# Mutating a minibinder against bacterial glutathione S-transferase

The target is a bacterial glutathione S-transferase.

Target sequence: MSARRPRRAMPARPIFYSFRRCPYAMRARLALLVSGTVCELREVKLSAKPAALIAASPKATVPVLHLPDGEVIDQSLDIMRWTLGQADPEGWLDRADAALIAANDGPFKHHLDRYKYPDRHGSDRAEHRAAGLDLLAVLEERLGRASHLDGPARGLTDAAIFPFVRQFAEADRGWFDAQPLPHVHDWLARQLASALFAAAMVRPDPWRPGDPPLLFPAA

Starting binder sequence: MTRQEYFERLFKQFKGLSDKQDQVDIISDFYELQIKKLGKVDKKILAKFEKYKAKILKGEFTVDELKEFLLIIVDFSIYTIDDIDTIMAT

Backbone model:
């Protein structure tokens, strides 16, 4: 007798709650695409989060991956690792720098938020913009040695980080373009011009209960 | 931060968006929030916002029109700084 008998049902697809411009959701979408995992995509309107999202993950943040067996994965890096564990045709798990990703997710993200939203945080915008350069200097040095953060091919490190560097650049394009970071500039442009990024930036309407399933990637 | 400094930040954020469709969505989100807060449609504002969206998609949206749009947003007392920041960004 097993501890729990799985339900006998027709296979269902994972349900993926996402917000198009969220960098955490974006890194997860990139991994889902490259691994070839087909999900039901539910675009979330942040000002009106659906009850189904809150029920699946009480944190009510995106991204959330709700698996057919009932398991919920609500950390973006865990979603990336899960889907690449299903299939990793480009070898992204072999090009994963946990320390660099942690530097992005911790101090860089902290400064990014306080740069983008100084009134909300009571922060000095210029101070946090300058502090953000600490990560970018590390990226610049690595990208001087190879085309991507962990060598000649894109990997988990690139996909985990470039959505946040994109937001940093968007906050003041003129200032960012003027920084002496030629390798970061080239690398970011290459990521944003890629077919993978184009496929990741689908534009669905916000999901409502009762909507027909929207497949990502599309059939 | 002065009102002029705040306006200049919003201007840079809007122009810094790499995707024209994100600019269109921002305009729509401000109008939808206005309807939600006021409970009615302002046909004059709707016509202006629809014109801006169409011009963005055609590559014809001017700096003066962007300034006009942002002045409408900043001058409406119904929008808080949090409202504006949420719609303008992630």
């Amino acid at each position: 007798m097993s501890a729990r008998r799985p339900r006998r049902a027709m296979p269902a697809r994972p349900i993926f709650y996402s917000f198009r411009r969220c960098p955490y959701a974006m890194r997860a979408r990139l991994a889902l695409l490259v691994s070839g995992t087909v999900c039901e995509l539910r675009e979330v309107k942040l000002s009106a989060k659906p009850a189904a999202l809150i029920a699946a993950s009480p944190k009510a943040t995106v991204p959330v991956l709700h698996l057919p067996d009932g398991e919920v994965i609500d950390q973006s890096l865990d979603i990336m690792r899960w889907t690449l564990g299903q299939a990793d045709p480009e070898g992204w798990l072999d090009r994963a720098d946990a320390a660099l990703i942690a530097a992005n997710d911790g101090p860089f993200k902290h400064h990014l938020d306080r740069y983008k939203y100084p009134d909300r945080h009571g922060s000095d915008r210029a101070e946090h913009r300058a502090a953000g350069l600490d990560l970018l200097a590390v990226l610049e040095e690595r990208l001087g040695r190879a085309s991507h953060l962990d060598g000649p091919a894109r990997g988990l490190t690139d996909a985990a980080i470039f959505p946040f560097v994109r937001q940093f650049a968007e906050a003041d394009r003129g200032w960012f373009d003027a920084q002496p970071l030629p390798h970061v500039h080239d690398w970011l442009a290459r990521q944003l011009a890629s077919a993978l990024f184009a496929a990741a930036m689908v534009r669905p309407d916000p999901w409502r209960p009762g909507d027909p399933p929207l497949l990502f990637p599309a059939a | 931060m002065t009102r002029q400094e705040y306006f200049e930040r919003l201007f840079k954020q809007f122009k810094g968006l790499s995707d024209k469709q994100d600019q269109v969505d921002i305009i729509s989100d401000f109008y939808e929030l206005q309807i939600k807060k006021l409970g009615k449609v302002d046909k004059k504002i709707l016509a202006k916002f629809e014109k801006y969206k169409a011009k963005i998609l055609k590559g014809e949206f001017t700096v003066d029109e962007l300034k006009e749009f942002l002045l409408i947003i900043v001058d409406f007392s119904i929008y808080t700084i949090d409202d504006i920041d949420t719609i303008m960004a992630t």

Nothing here is measured in a lab: the structures are predicted, and every outcome is a computed judgment of the modelled interface.

## 1. T86V and A89I

The binder's Thr86, in helix 5, hydrogen-bonds to target Arg120, and the backbone of its Ala89 hydrogen-bonds to target Arg21. What happens when T86V and A89I make both more hydrophobic?

Prediction: The pair is neutral, and the starting design remains the baseline. Val86 rests against target Leu46 and Ser47, while Ile89 keeps the backbone bond and meets target Phe19 and Tyr117. The added packing may simply offset the lost hydrogen bond.

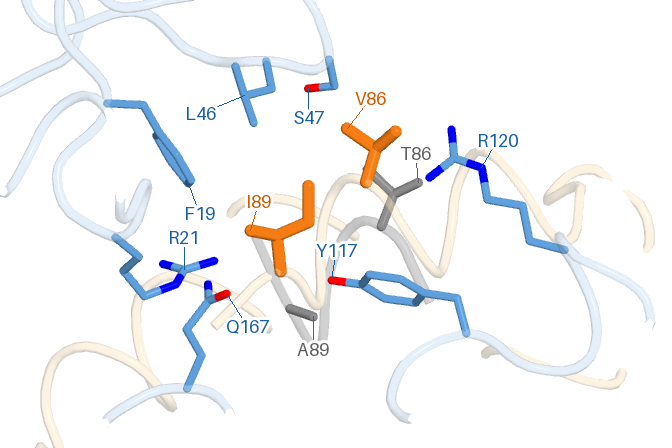
T86V and A89I, with old side chains in gray, new ones in orange, and target residues including Phe19, Leu46, Tyr117 and Arg120 in blue. Each close-up shows one of several predicted models, with close polar atoms joined by dashes; only those that persist from model to model count as bonds in the text.

## 2. D82V and T90R

Binder Asp82, in helix 5, forms a salt bridge with target Arg120. The binder's last residue, Thr90, touches target Phe19 and hydrogen-bonds to Lys116 and Gln167. How do D82V and T90R fare?

Prediction: Computed binding goes down, and neither mutation is kept. The binder cannot be placed reliably. Removing an acid and adding a base near positive target residues is plausibly unfavorable, though the two effects are not separated.

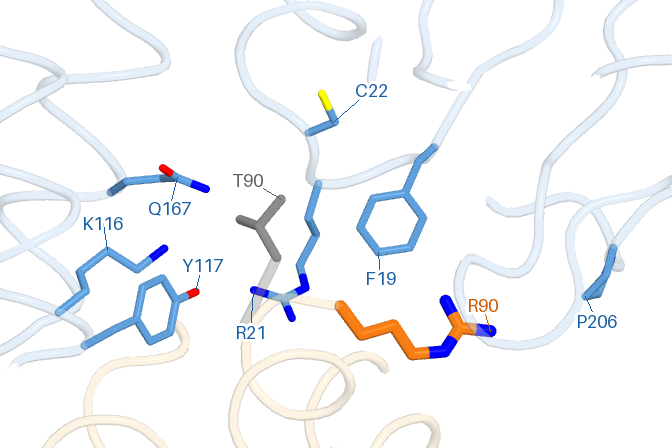
T90R with target residues including Phe19, Lys116, Tyr117 and Gln167.

## 3. D25W

In binder helix 2, Asp25 pairs with target Arg203. Can the broad aromatic ring of D25W stand in for that salt bridge?

Prediction: The variant underperforms in silico and is dropped. Its position on the target is uncertain. Tryptophan can stack against arginine, but this site probably needs the negative charge or lacks room for the ring.

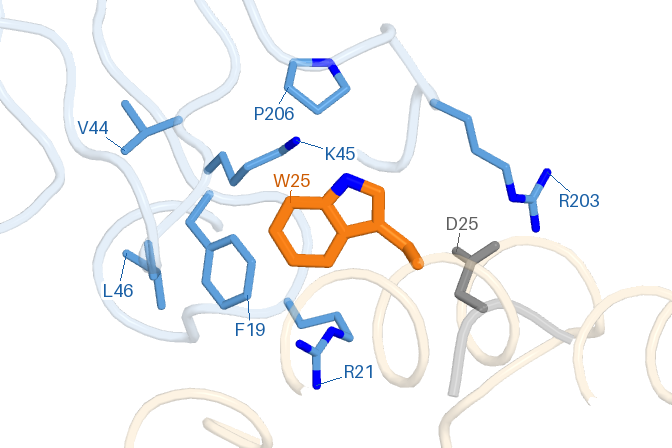
D25W with target residues including Phe19, Arg21, Lys45 and Arg203.

## 4. M1H

At the binder's N-terminus, Met1 lies against target Pro118 and Asp119. What does the more polar ring of M1H do here?

Prediction: This design is predicted to bind more tightly, so M1H enters the baseline. His1 touches target Asp119, as binder Tyr6 now does too. Meanwhile, binder Arg9 stops packing against target Arg125, and binder Thr86 loses its hydrogen bond to target Arg120. These mixed changes offer no clear explanation for the gain.

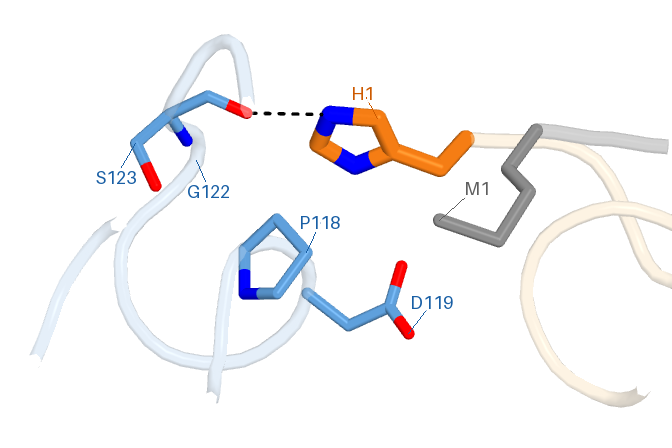
M1H beside target Pro118, Asp119, Gly122 and Ser123.

## 5. D82I

Binder Asp82 still forms its salt bridge with target Arg120. What follows when D82I alone puts a branched hydrocarbon there?

Prediction: The mutation is predicted to be deleterious, and Asp82 stays. No dependable arrangement of the complex emerges. Isoleucine cannot pair with arginine's charge, so the lost salt bridge is the likely cost, in keeping with trial 2.

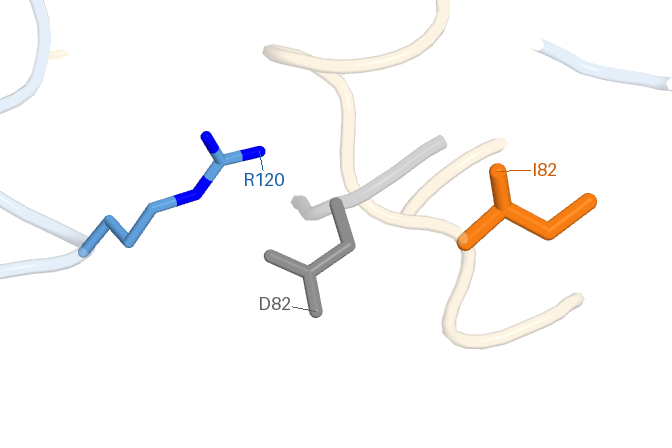
D82I near target Arg120, with the variant superimposed on the earlier design's pose.

## 6. S18L

Ser18, in the loop after binder helix 1, only grazes target Arg166. Does the longer, nonpolar side chain of S18L make a difference?

Prediction: Computed binding is about the same, so the baseline keeps serine. Leu18 reaches target Arg173, and binder Arg9 again leans on target Arg125. Leucine can lie along an arginine's carbon chain, but that contact seems to add little here.

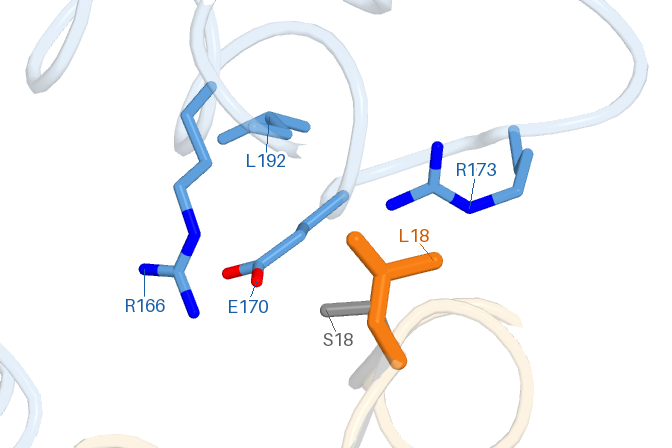
S18L with target Arg166, Glu170, Arg173 and Leu192.

## 7. D19F and I87E

The binder's loop residue Asp19 forms salt bridges with target Arg20 and Arg203. Its Ile87, in helix 5, hydrogen-bonds through the backbone to target Arg21. What if D19F removes one acid while I87E adds another?

Prediction: The design is predicted to bind far more weakly, and both mutations are discarded. With no trustworthy pose, the cause can only be inferred. Phenylalanine gives up the charge pairing, and glutamate may disturb the packing of helix 5.

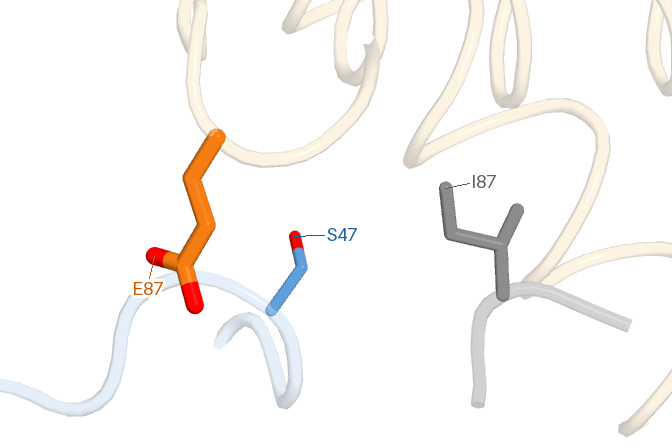
I87E near target Ser47, with the variant overlaid on the earlier design's pose.

## 8. H1D and D82V

Binder His1 contacts target Asp119, and binder Asp82 pairs with target Arg120. What comes of shifting an acid to the N-terminus with H1D and D82V?

Prediction: The pair underperforms the baseline in silico and is set aside. Asp1 has no lasting target contact and Val82 only brushes Arg120, although binder Arg9 and Ile26 pick up contacts with target Arg125 and Arg21, respectively. The missing salt bridge again fits the result, and target Asp119 may also repel Asp1.

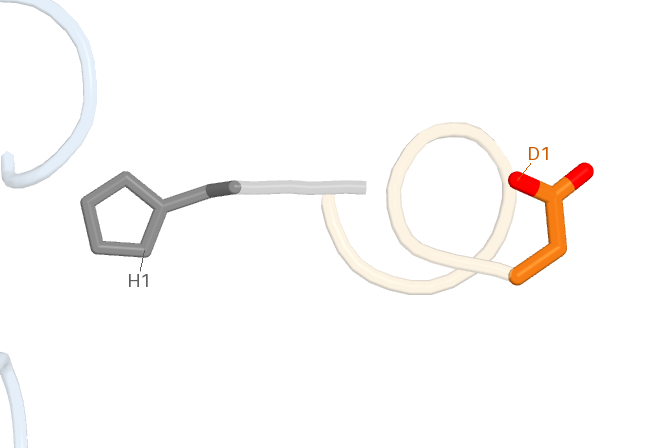
H1D, with the old binder superimposed on the new pose and no target residue near enough to draw.

## 9. Y6R and I87L

Tyr6, in binder helix 1, sits against target Asp119, while the backbone of binder Ile87 bonds to target Arg21. How does the design respond to a positive charge from Y6R and a change of branching from I87L?

Prediction: Computed binding falls sharply, leaving the baseline unchanged. The modelled complex is too uncertain to show whether Arg6 finds Asp119. Either the tyrosine ring or the shape of isoleucine may help hold the binding surface together.

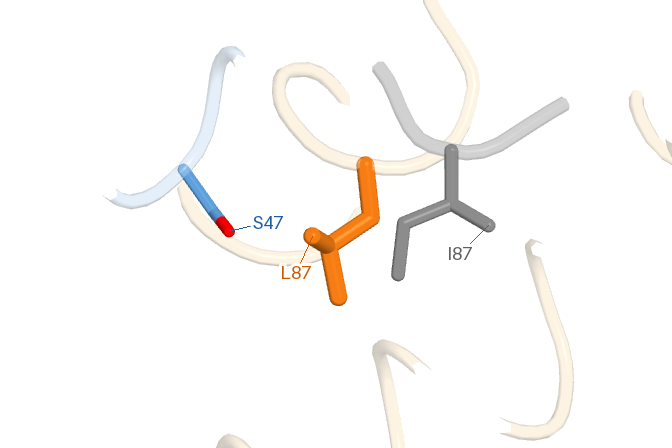
I87L beside target Ser47.

## 10. Q13Y and S18L

Gln13, in binder helix 1, makes only glancing contact with target Lys116, Glu170 and Ala171, as binder Ser18 does with target Arg166. What do Q13Y and S18L do together?

Prediction: The design outperforms the baseline by a wide margin in silico, and both mutations are carried forward. Tyr13 lies against target Pro118 and Arg125, Leu18 meets target Arg21, and binder Phe14 gains contacts with target Lys116 and Tyr117.

Because S18L alone is neutral on the same baseline, Q13Y appears to make the difference, plausibly because an aromatic face suits both proline and arginine. Leu18 has a new partner, however, so the two may cooperate.

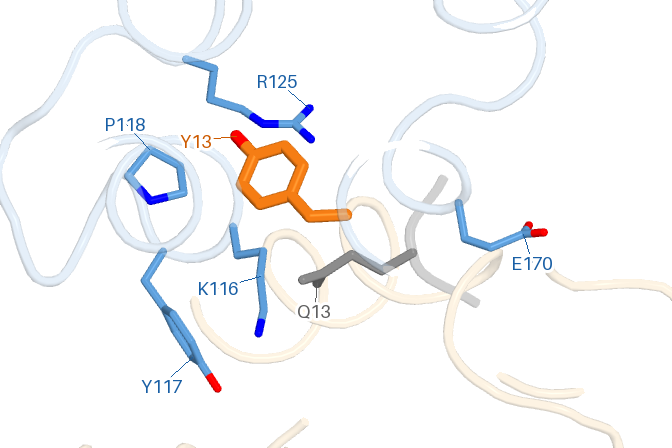
Q13Y with target Lys116, Tyr117, Pro118, Arg125 and Glu170.

## 11. D19N and E32T

Binder Asp19 bridges target Arg20 and Arg203, and Glu32, in binder helix 2, pairs with target Lys45. Can the polar but uncharged side chains of D19N and E32T do the same work?

Prediction: The pair is predicted to be strongly deleterious and is rejected. The binder has no well-defined placement. Asparagine nearly matches aspartate in shape, which points to lost charge as the cause, though either mutation could be responsible.

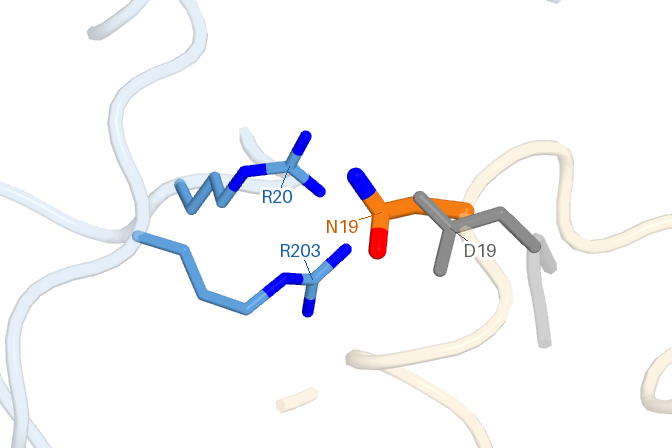
D19N near target Arg20 and Arg203, with the variant placed on the earlier design's pose.

## 12. H1M and F14N

In the current baseline, binder His1 has no stable target partner, while Phe14, in binder helix 1, rests on target Lys116 and Tyr117. What happens when H1M restores methionine and F14N swaps the ring for a small amide?

Prediction: Computed binding goes up, and this becomes the baseline. Met1 touches target Asp119, Asn14 hydrogen-bonds to the backbone of target Lys116, and binder Thr90 gains hydrogen bonds to target Lys116 and Tyr117. The amide may satisfy a backbone group that phenylalanine can only cover, but neither mutation is tested alone here.

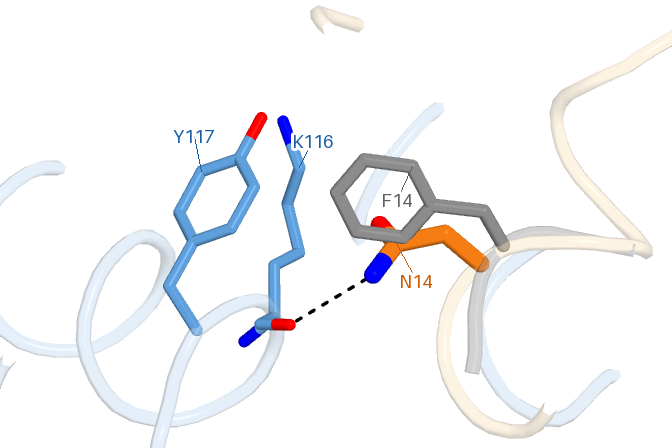
F14N beside target Lys116 and Tyr117.

## 13. K43E and F61R

Neither Lys43, in binder helix 3, nor Phe61, in a binder loop, consistently touches the target. Do K43E and F61R matter?

Prediction: The variant is predicted to bind much more weakly and is not kept. The new residues also stay clear of the target, yet binder Leu17 loses its contact with target Lys116. The contacts hardly explain so large a drop; a disturbance of the binder's own fold is one possibility.

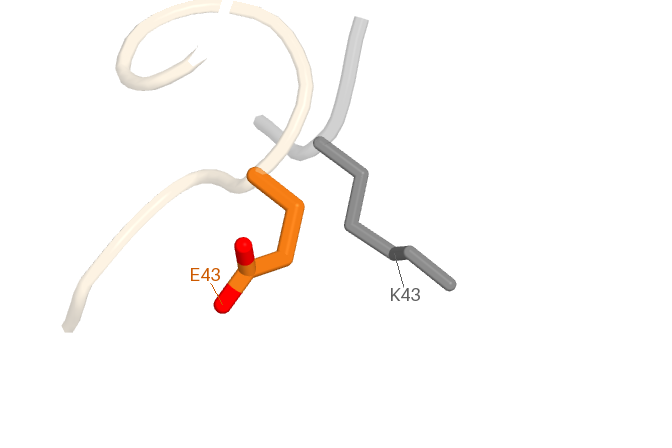
K43E, with no target residue close enough to show.

## 14. Q21L and M88L

Gln21, in binder helix 2, lies along target Arg203, and Met88, in binder helix 5, skims target Arg21. What is the effect of placing leucine at both sites with Q21L and M88L?

Prediction: The design underperforms badly in silico, so the baseline stands. No reliable binding geometry is found. Glutamine may suit its highly charged surroundings better than leucine, or methionine's flexibility may matter for packing within the binder.

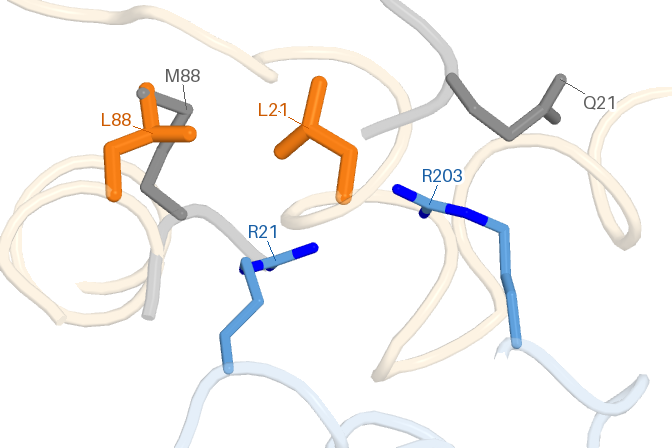
Q21L and M88L near target Arg21 and Arg203, with the variant overlaid on the earlier design's pose.

## 15. L10Y and N14F

In binder helix 1, Leu10 contacts target Tyr117, and Asn14 bonds to the backbone of target Lys116. How do the aromatic rings of L10Y and N14F compare?

Prediction: Computed binding drops steeply, and neither is adopted. Tyr10 still touches target Tyr117 and adds a hydrogen bond to target Arg120, while Phe14 trades the backbone bond for packing against target Lys116 and Tyr117. A preference for Asn14 would fit trial 12 as well, but the bulkier Tyr10 may share the blame.

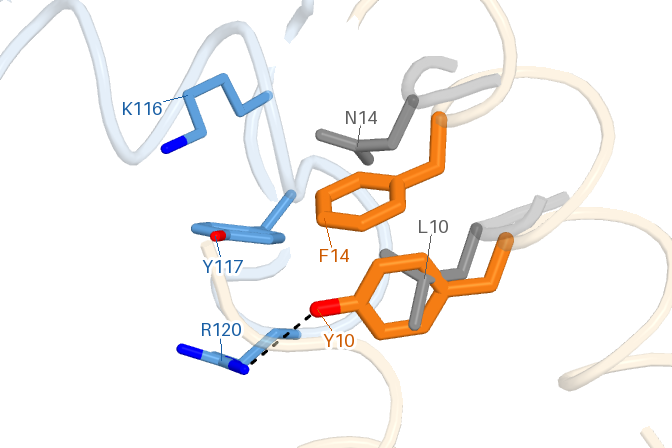
L10Y and N14F with target Lys116, Tyr117 and Arg120.

## 16. I27F

Ile27, in binder helix 2, makes no persistent contact with the target. What does enlarging it with I27F do?

Prediction: The mutation is predicted to be neutral, and Ile27 is retained. Phe27 finds no target partner either, and the binder presumably accommodates one hydrophobic residue in place of another.

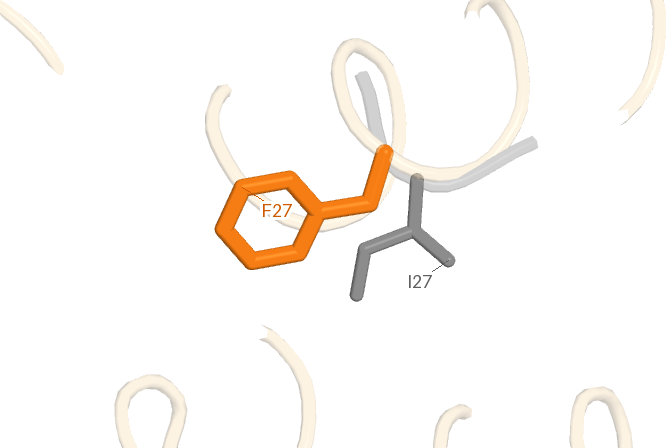
I27F, with no target residue within drawing range.

## What the predictions favor

The best design overall comes from trial 12 and is predicted to bind far more tightly than the start. It carries Q13Y, F14N and S18L, with position 1 back at methionine.

Final binder sequence: MTRQEYFERLFKYNKGLLDKQDQVDIISDFYELQIKKLGKVDKKILAKFEKYKAKILKGEFTVDELKEFLLIIVDFSIYTIDDIDTIMAT

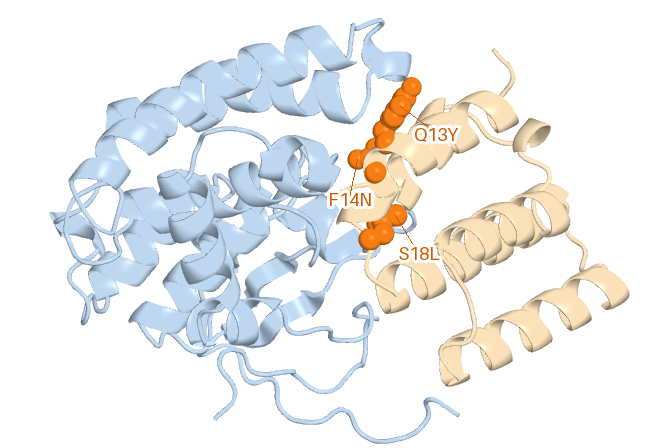
The whole final complex, with the target in pale blue, the binder in pale orange, and side chains that differ from the start as orange spheres.

The predictions favor acids facing the target's basic residues. Binder Asp19 and Asp22 pair with target Arg20 and Arg203, binder Asp25 with target Arg203, and binder Asp29 and Glu32 with target Lys45. Target Arg120 also takes an acid from the binder: Asp82 in earlier designs and Asp85 in the final one.

Around target Lys116 to Asp119, they favor a mix of packing and hydrogen bonds. The binder offers an aromatic Tyr13 to target Pro118 and Arg125, and a small polar Asn14 to the target backbone. Its Met1, Tyr6, Leu10 and Leu17 add packing, its Arg9 a salt bridge, and its Thr90 further hydrogen bonds. Nearby, target Arg21 meets binder Leu18 and the backbone of binder Ile87 and Ala89.

The predictions argue against removing the salt-bridging acids, since every trial that does so lowers computed binding. They also suggest caution at binder Tyr6, Leu10, Gln21, Ile87, Met88 and Thr90, and even at Lys43 and Phe61 outside the interface, although that evidence comes only from paired mutations. Extra hydrophobic contact does not by itself ensure tighter predicted binding.